# Minibinder mutations against ribosomal protein L33-A

Target, 60S ribosomal protein L33-A from Sordariomycetes: MPTEAGHRLYVKGRHLSYQRSRRTTHPKTSLIKIEGVDDTAAANFYLGKKVAYVYRGQKEVRGTKIRVIWGKVTRPHGNSGVVRAKFTNPLPARSFGASVRIMLYPSSI

Starting minibinder, 69 residues: QLSGYSERMAEIMFMSVIRAASAAGKDSPATLERAFDRMEDRAIRLAREGRPVKSEDEAYRVAREVVNQ

Computed backbone of the complex, before any changes:
Amino acid sequence: MPTEAGHRLYVKGRHLSYQRSRRTTHPKTSLIKIEGVDDTAAANFYLGKKVAYVYRGQKEVRGTKIRVIWGKVTRPHGNSGVVRAKFTNPLPARSFGASVRIMLYPSSI
Amino acid sequence: QLSGYSERMAEIMFMSVIRAASAAGKDSPATLERAFDRMEDRAIRLAREGRPVKSEDEAYRVAREVVNQ
């Protein structure tokens, strides 16, 4: 059971790939492997959570080159704890294998 | 809001770390990861003490502290 020392605001994940149906790729929907999530039951906790992909762009925007693409976890994918997340903009293909952060908020309990 | 943080405040704190790290020139990937972790630890401690971060201005001040730690 988590303690106060183990309580977190974020959990890490990894961008695996875009969601694909048979021959169609859906670039705004990505598959995310969440650390510590190994089955569908654990994945359900993350439904609706926001996901941030942080990268460094080439141009400064508002005084920084750091960019964030936001998305939300929409549903489990398969039985191994991978989830689908829909992003406001497609994550770039170069981000396959890259880290993302999932926003954890304290539960109501 | 039993913990003292909403989804919006958690996002504000996340973005405050980015702002503070960029302003300090300490925004390499490894440095940002440490800053996010330190901000998380600080925010949870403050909430546990009954003084959760309550505003964007406070989030930025705390973020500056953890970036320069």
């Amino acid at each position: 059971m988590p303690t106060e020392a183990g309580h977190r605001l974020y959990v890490k994940g990894r961008h695996l790939s875009y969601q694909r149906s048979r021959r169609t790729t859906h670039p705004k929907t990505s598959l995310i492997k969440i650390e510590g999530v190994d089955d569908t039951a654990a994945a359900n906790f993350y439904l609706g959570k926001k996901v941030a992909y942080v990268y460094r762009g080439q141009k400064e925007v508002r005084g920084t080159k750091i960019r964030v693409i936001w998305g939300k976890v929409t549903r489990p994918h398969g039985n191994s704890g991978v989830v689908r997340a829909k992003f406001t903009n497609p994550l770039p293909a170069r981000s396959f294998g890259a880290s993302v952060r999932i926003m954890l908020y304290p539960s109501s309990i | 809001q039993l913990s003292g943080y909403s989804e919006r405040m958690a996002e504000i704190m996340f973005m405050s770390v980015i702002r503070a790290a960029s302003a300090a020139g300490k925004d390499s990937p490894a440095t940002l990861e440490r800053a996010f972790d330190r901000m998380e630890d600080r925010a949870i401690r403050l909430a546990r003490e009954g003084r959760p971060v309550k505003s964007e201005d406070e989030a930025y001040r705390v973020a500056r502290e953890v970036v320069n730690q």

The site centred on target strands bearing Ala52, Val54, Ile66, Val68, Trp70 and Met103, bordered by the basic Lys50, Arg56 and Arg101. Binder helix 1 lay across this surface, reaching the target's loops at Thr64 and Tyr105, while helix 2 followed target His7 through Tyr10.

All structures and all changes in binding described here were computed predictions, and none was checked by experiment.

## 1. E7F + F14D + E40V

In the starting binder, Glu7 touched target Lys50 and Tyr105, Phe14 covered the hydrophobic strand surface, and Glu40 hydrogen-bonded to the backbone of target Leu9 and Tyr10. Replacing all three was predicted to be severely damaging. No reliable pose emerged, so contacts could not explain the loss, though placing a charge on a hydrophobic patch was a plausible cause.

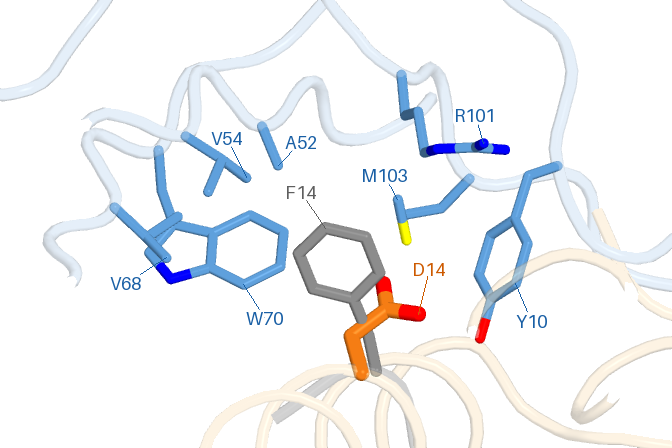
F14D laid onto the starting pose, with the old side chain gray, the new one orange, and target residues including Val54, Trp70 and Met103 blue. Only one of the repeated predictions is pictured each time, with dashes for its possible hydrogen bonds; only those that persist from model to model count as bonds in the text.

## 2. L2S + A43V

Binder Leu2, in the opening loop, had no lasting target contact, and Ala43 in helix 2 only grazed target Leu9. The pair was predicted to be harmless but brought no gain, so the starting design remained the current lead. Both new side chains were just as peripheral as the old ones.

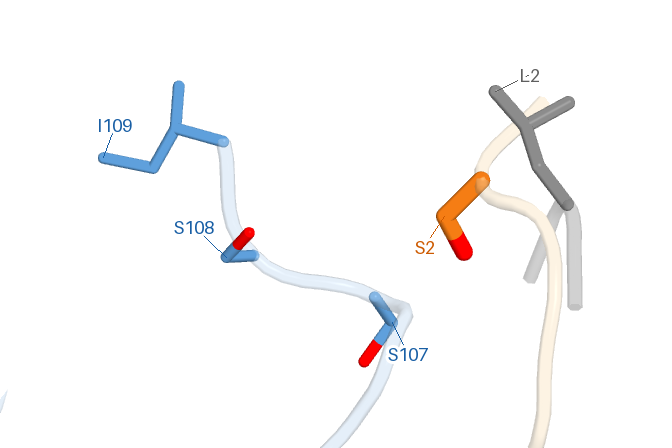
L2S, shown with target Ser107, Ser108 and Ile109.

## 3. G4M + E40D

Binder Gly4 made no persistent contact, while Glu40 lay against target Arg8, Leu9 and Tyr10. This candidate was predicted to be advantageous and became the current lead.

Met4 reached target Gly6. The shorter Asp40 kept the backbone bond to target Leu9, gave up the one to Tyr10 and formed a salt bridge with Arg8. Binder Phe36 also met target Tyr10, while binder Asp37 lost its bridge to target Arg101. Either the added packing or the new charge pair could have supplied the gain.

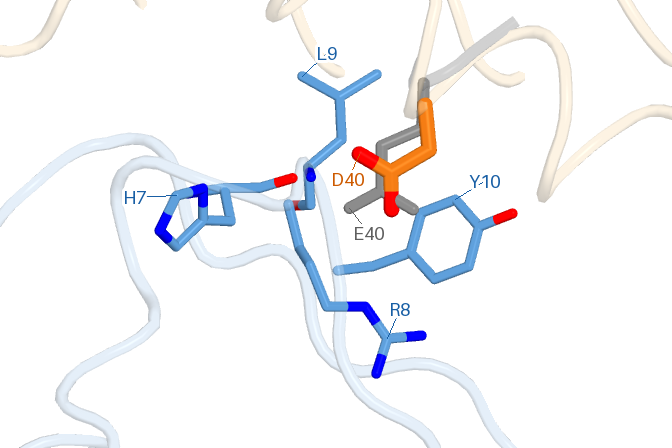
E40D beside target His7, Arg8, Leu9 and Tyr10.

## 4. F14Q + S22T

In helix 1, Phe14 rested among target Val54, Trp70 and Met103, and Ser22 hydrogen-bonded to target Thr64. The mutations were predicted to be very harmful. The complex could not be modelled with confidence; a polar amide probably suited the hydrophobic patch poorly, although a cost from S22T could not be excluded.

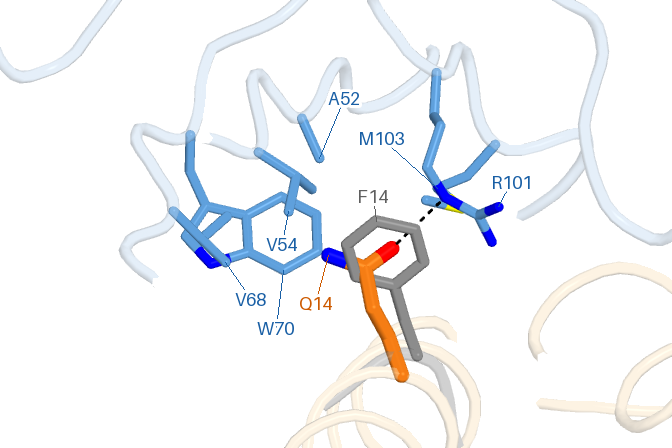
F14Q with target Ala52, Val54, Val68, Trp70 and Met103.

## 5. S3P + A10Q + D41E

Binder Ser3 touched target Tyr105, which binder Ala10 barely reached, and Asp41 in helix 2 had no regular partner. Predicted to be helpful, all three mutations were carried forward.

Gln10 hydrogen-bonded to the backbone of target Tyr105, Pro3 rested on target Pro106, and Glu41 skimmed target Gly6 and His7. Packing elsewhere shifted, with binder Ile44 gaining and Met13 losing contact with target Leu9. The new hydrogen bond was an attractive explanation, but its effect was not isolated.

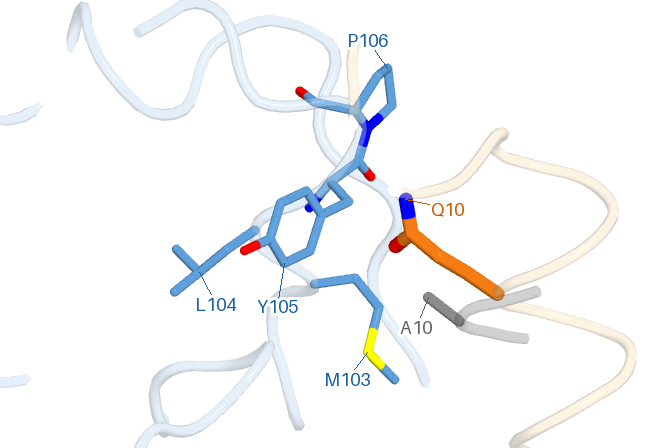
A10Q next to target Met103, Leu104, Tyr105 and Pro106.

## 6. F14L + I18R + R48Q

Binder Phe14 occupied the central patch, Ile18 contacted target Thr64 and Ile66, and Arg48 in helix 2 hydrogen-bonded to target His7. The combination was predicted to be highly damaging, and it left no dependable pose to interpret. One possibility was that the long, charged Arg18 fitted badly against target Ile66 on an already basic surface.

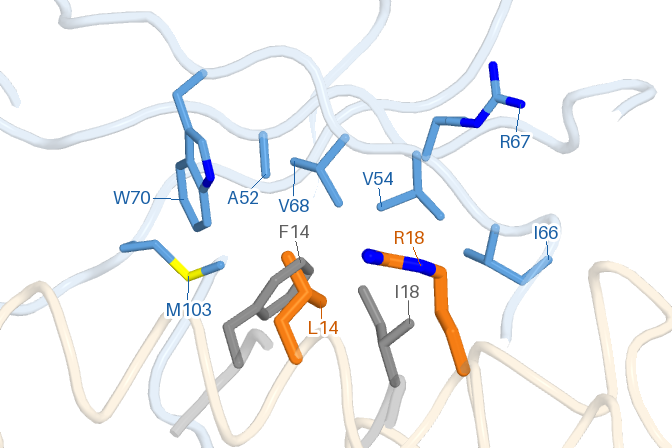
F14L + I18R with target Val54, Ile66, Arg67, Val68 and Trp70.

## 7. Q10I + E11D + S22F

Three polar links from helix 1 were involved: Gln10 to the backbone of target Tyr105, Glu11 to target Lys50, and Ser22 to target Thr64. The candidate was predicted to be harmful.

Asp11 kept the salt bridge but no longer touched target Trp70. Ile10 lay against target Tyr105 and Phe22 spread over the target's Thr64 loop, neither side chain able to hydrogen-bond as before. Binder Glu7 also lost a bridge to target Lys72. Nonpolar contact apparently did not repay these losses.

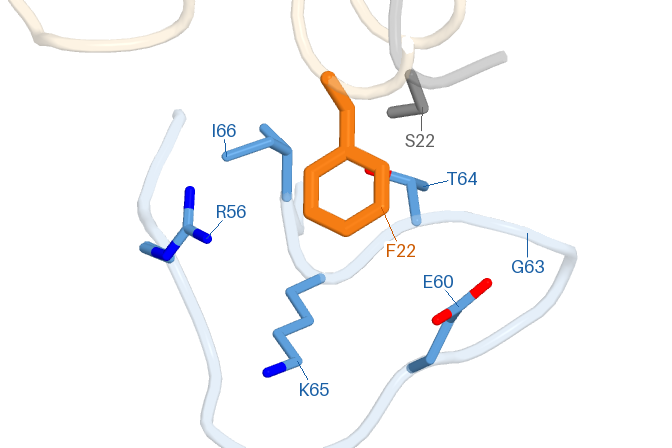
S22F near target Glu60, Gly63, Thr64 and Lys65.

## 8. Q1F + E7S + F36Q

Binder Gln1 touched target Ile109, Glu7 lay on target Lys50 and paired with Lys72, and binder Phe36 leaned on target Arg101. Together the replacements were predicted to be damaging. Phe1 found no stable partner, Ser7 touched only target Pro106, and Gln36 stayed against target Arg101. Removing an acid beside two lysines may have mattered, as may losing the aromatic ring against arginine.

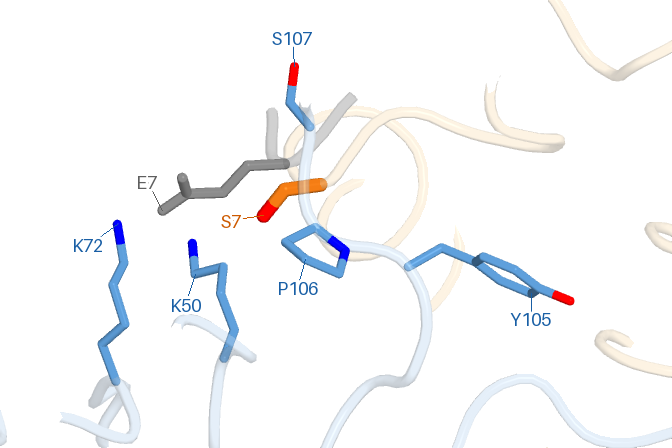
E7S with target Lys50, Lys72 and Pro106.

## 9. P3S + Q10L + E41D

In the current lead, Pro3 sat on target Pro106, Gln10 bonded to the target's Tyr105 backbone, and Glu41 brushed target Gly6 and His7. This set was predicted to be harmful. Ser3 lost steady contact, Asp41 remained marginal, and Leu10 touched target Tyr105 without a hydrogen bond. A looser hold on that target loop was the likely reason.

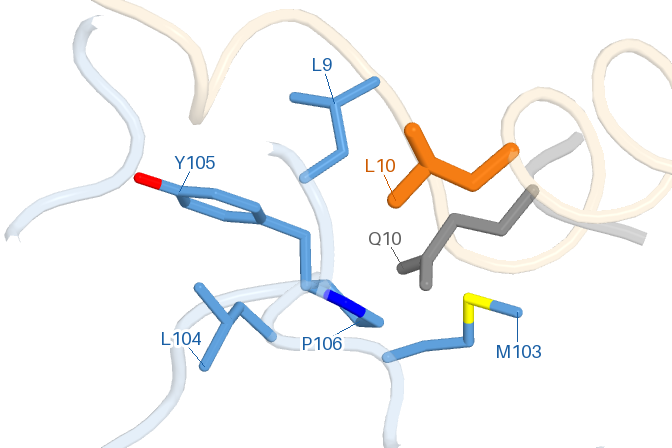
Q10L among target Leu9, Met103, Tyr105 and Pro106.

## 10. F14L + E41D

Binder Phe14 spanned target Ala52, Val54, Val68, Trp70, Arg101 and Met103, whereas binder Glu41 hardly reached the target. The mutations were predicted to be tolerated, and the current lead stayed as it was.

Leu14 retained only target Val68 and Trp70, but binder Phe36 gained target Val54 and binder Asp37 bridged to target Arg101, perhaps compensating. A smaller hydrophobic residue thus seemed sufficient at position 14, which pointed to I18R or R48Q as the trouble in candidate 6.

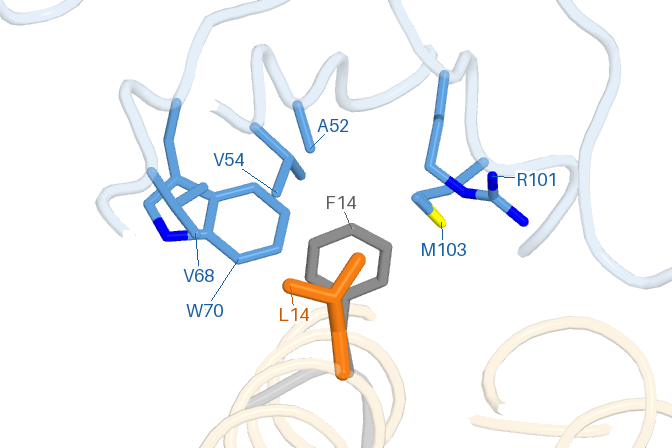
F14L facing target Val54, Val68, Trp70 and Arg101.

## 11. E41Y + I44Q

In helix 2, Glu41 sat at the fringe of the site and Ile44 lay along target His7, Arg8 and Leu9. Changing both was predicted to be damaging. Tyr41 made no consistent contact and Gln44 kept only target Leu9. Thinner packing on this loop probably outweighed a new contact between binder Tyr5 and target Tyr105.

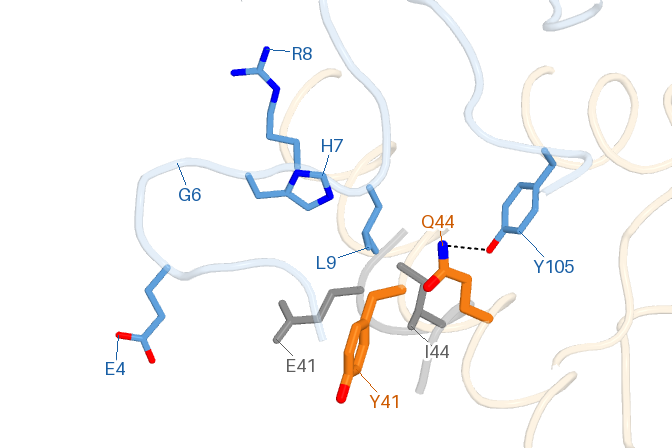
E41Y + I44Q with target Gly6, His7, Arg8 and Leu9.

## 12. P29E + A35G

Neither Pro29 nor Ala35, both in binder helix 2, steadily touched the target. The pair was predicted to be advantageous and entered the current lead. The new residues also stayed off the interface, so contacts did not explain the gain. A subtle adjustment of the helix, or extra negative charge near a basic target, was conceivable.

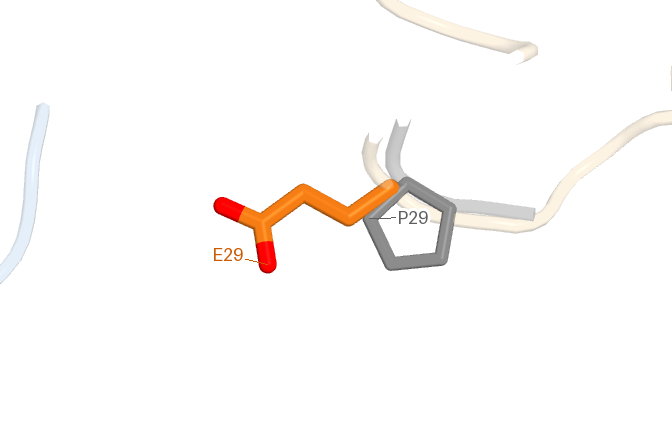
P29E, with no target residue near enough to draw.

## 13. Y5N + E33A + R48K

Binder Glu33 now formed a salt bridge with target Lys12, while Tyr5 just reached target Leu9 and Tyr105, and binder Arg48 grazed target Gly6. The candidate was predicted to be strongly harmful.

Ala33 barely met the target, Asn5 touched target Tyr105, and Lys48 had no stable contact. Target Leu9 also lost its hydrogen bond from binder Gln10 and its packing with binder Ile44. The missing salt bridge and these indirect losses may have shared the blame.

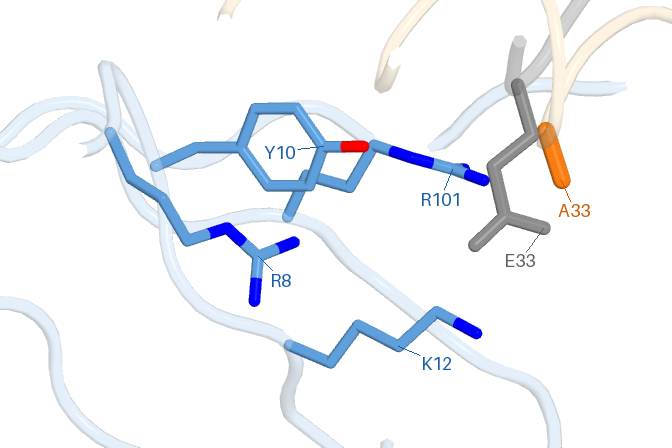
E33A with target Arg8, Tyr10, Lys12 and Arg101.

## 14. T31H + R38L + D57A

Binder Thr31 and Arg38 in helix 2 and Asp57 in helix 3 had no sustained target contacts. Their replacements were predicted to be helpful and were kept. None engaged the target itself, although binder Met15 gained contact with target Trp70. The benefit was presumably indirect, and its source remained unclear.

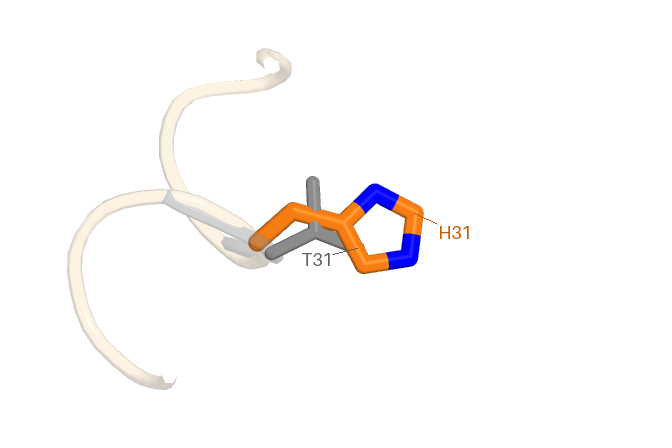
T31H, with no target residue within drawing range.

## 15. M4L + Q10L

Binder Met4 lay on target Tyr105. Gln10 by now hydrogen-bonded to the backbones of both target Leu9 and Tyr105, and also touched target Met103. The two leucines were predicted to be severely damaging.

Leu4 preserved the contact with target Tyr105. Leu10 touched target Leu9 and Tyr105 but could make neither bond, and binder Glu41 came away from target His7. In line with candidates 7 and 9, losing the glutamine amide was the likeliest cause.

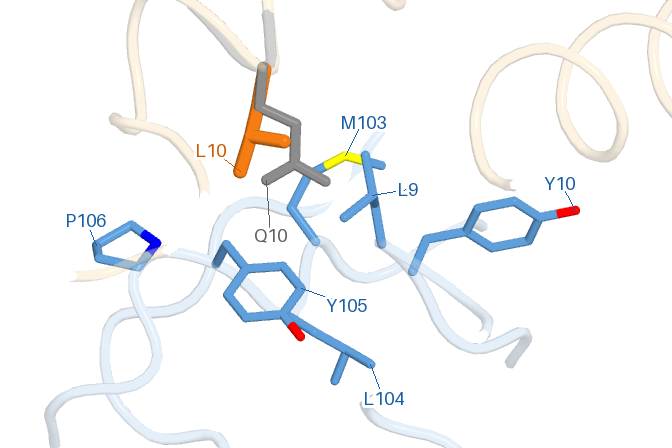
Q10L with target Leu9, Tyr10, Met103 and Tyr105.

## 16. E11L + S22L + D37Q

Binder Glu11 paired with target Lys50, Ser22 bonded to target Thr64, and Asp37 bridged to target Arg8 while hydrogen-bonding to Tyr10. These mutations were predicted to be very harmful.

Leu11 lay against target Lys50 and Trp70, Leu22 against target Thr64 and Ile66, and binder Gln37 made only glancing contacts. The bridges from binder Glu7 and Glu33 to target Lys72 and Lys12 vanished too. Such widespread loss of charge pairing probably drove the result.

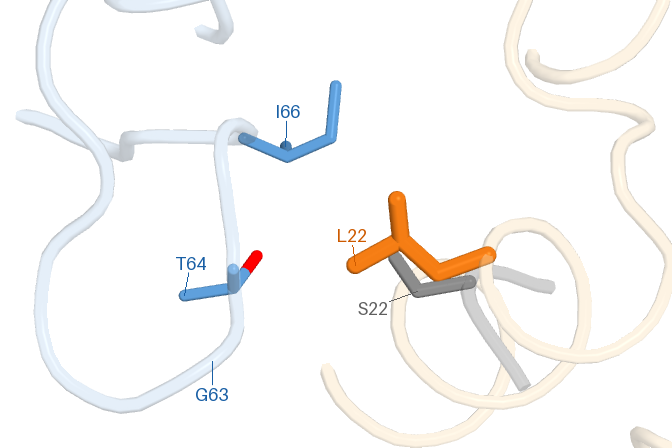
S22L beside target Gly63, Thr64 and Ile66.

## The final design and what the target favors

Candidate 14 was the best overall, with a confidently modelled interface and a large predicted advantage over the start. It carried S3P + G4M + A10Q + P29E + T31H + A35G + R38L + E40D + D41E + D57A.

Final sequence: QLPMYSERMQEIMFMSVIRAASAAGKDSEAHLERGFDLMDERAIRLAREGRPVKSEAEAYRVAREVVNQ

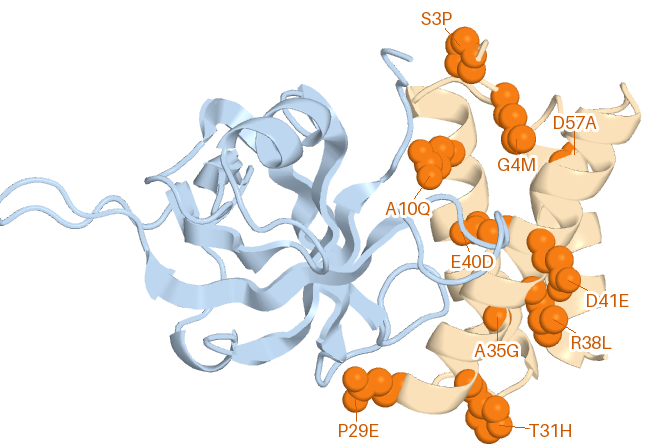
The final complex, with the target pale blue, the binder pale orange and side chains that differ from the start as orange spheres.

The predictions favored a hydrophobic centre: binder Phe14, or a tolerated leucine, and Met15 over target Val68 and Trp70; binder Ile18 and Leu32 on target Ile66; and binder Ile44 along the target's His7 to Leu9 loop.

Around it, they favored hydrogen-bonding side chains, especially binder Gln10 to the backbones of target Leu9 and Tyr105, along with Ser22 to target Thor64 and Asp40 to target Leu9. Acids matched the basic rim, with binder Glu7, Glu11, Asp27, Glu33 and Asp37 meeting target Lys72, Lys50, Arg56, Lys12 and Arg8, respectively.

The predictions disfavored candidates that put polar or charged residues at binder positions 14, 18 or 44, hydrophobic ones at 10 or 22, or neutral ones in place of paired acids. Because mutations always came in groups, these preferences for individual positions remained inferences.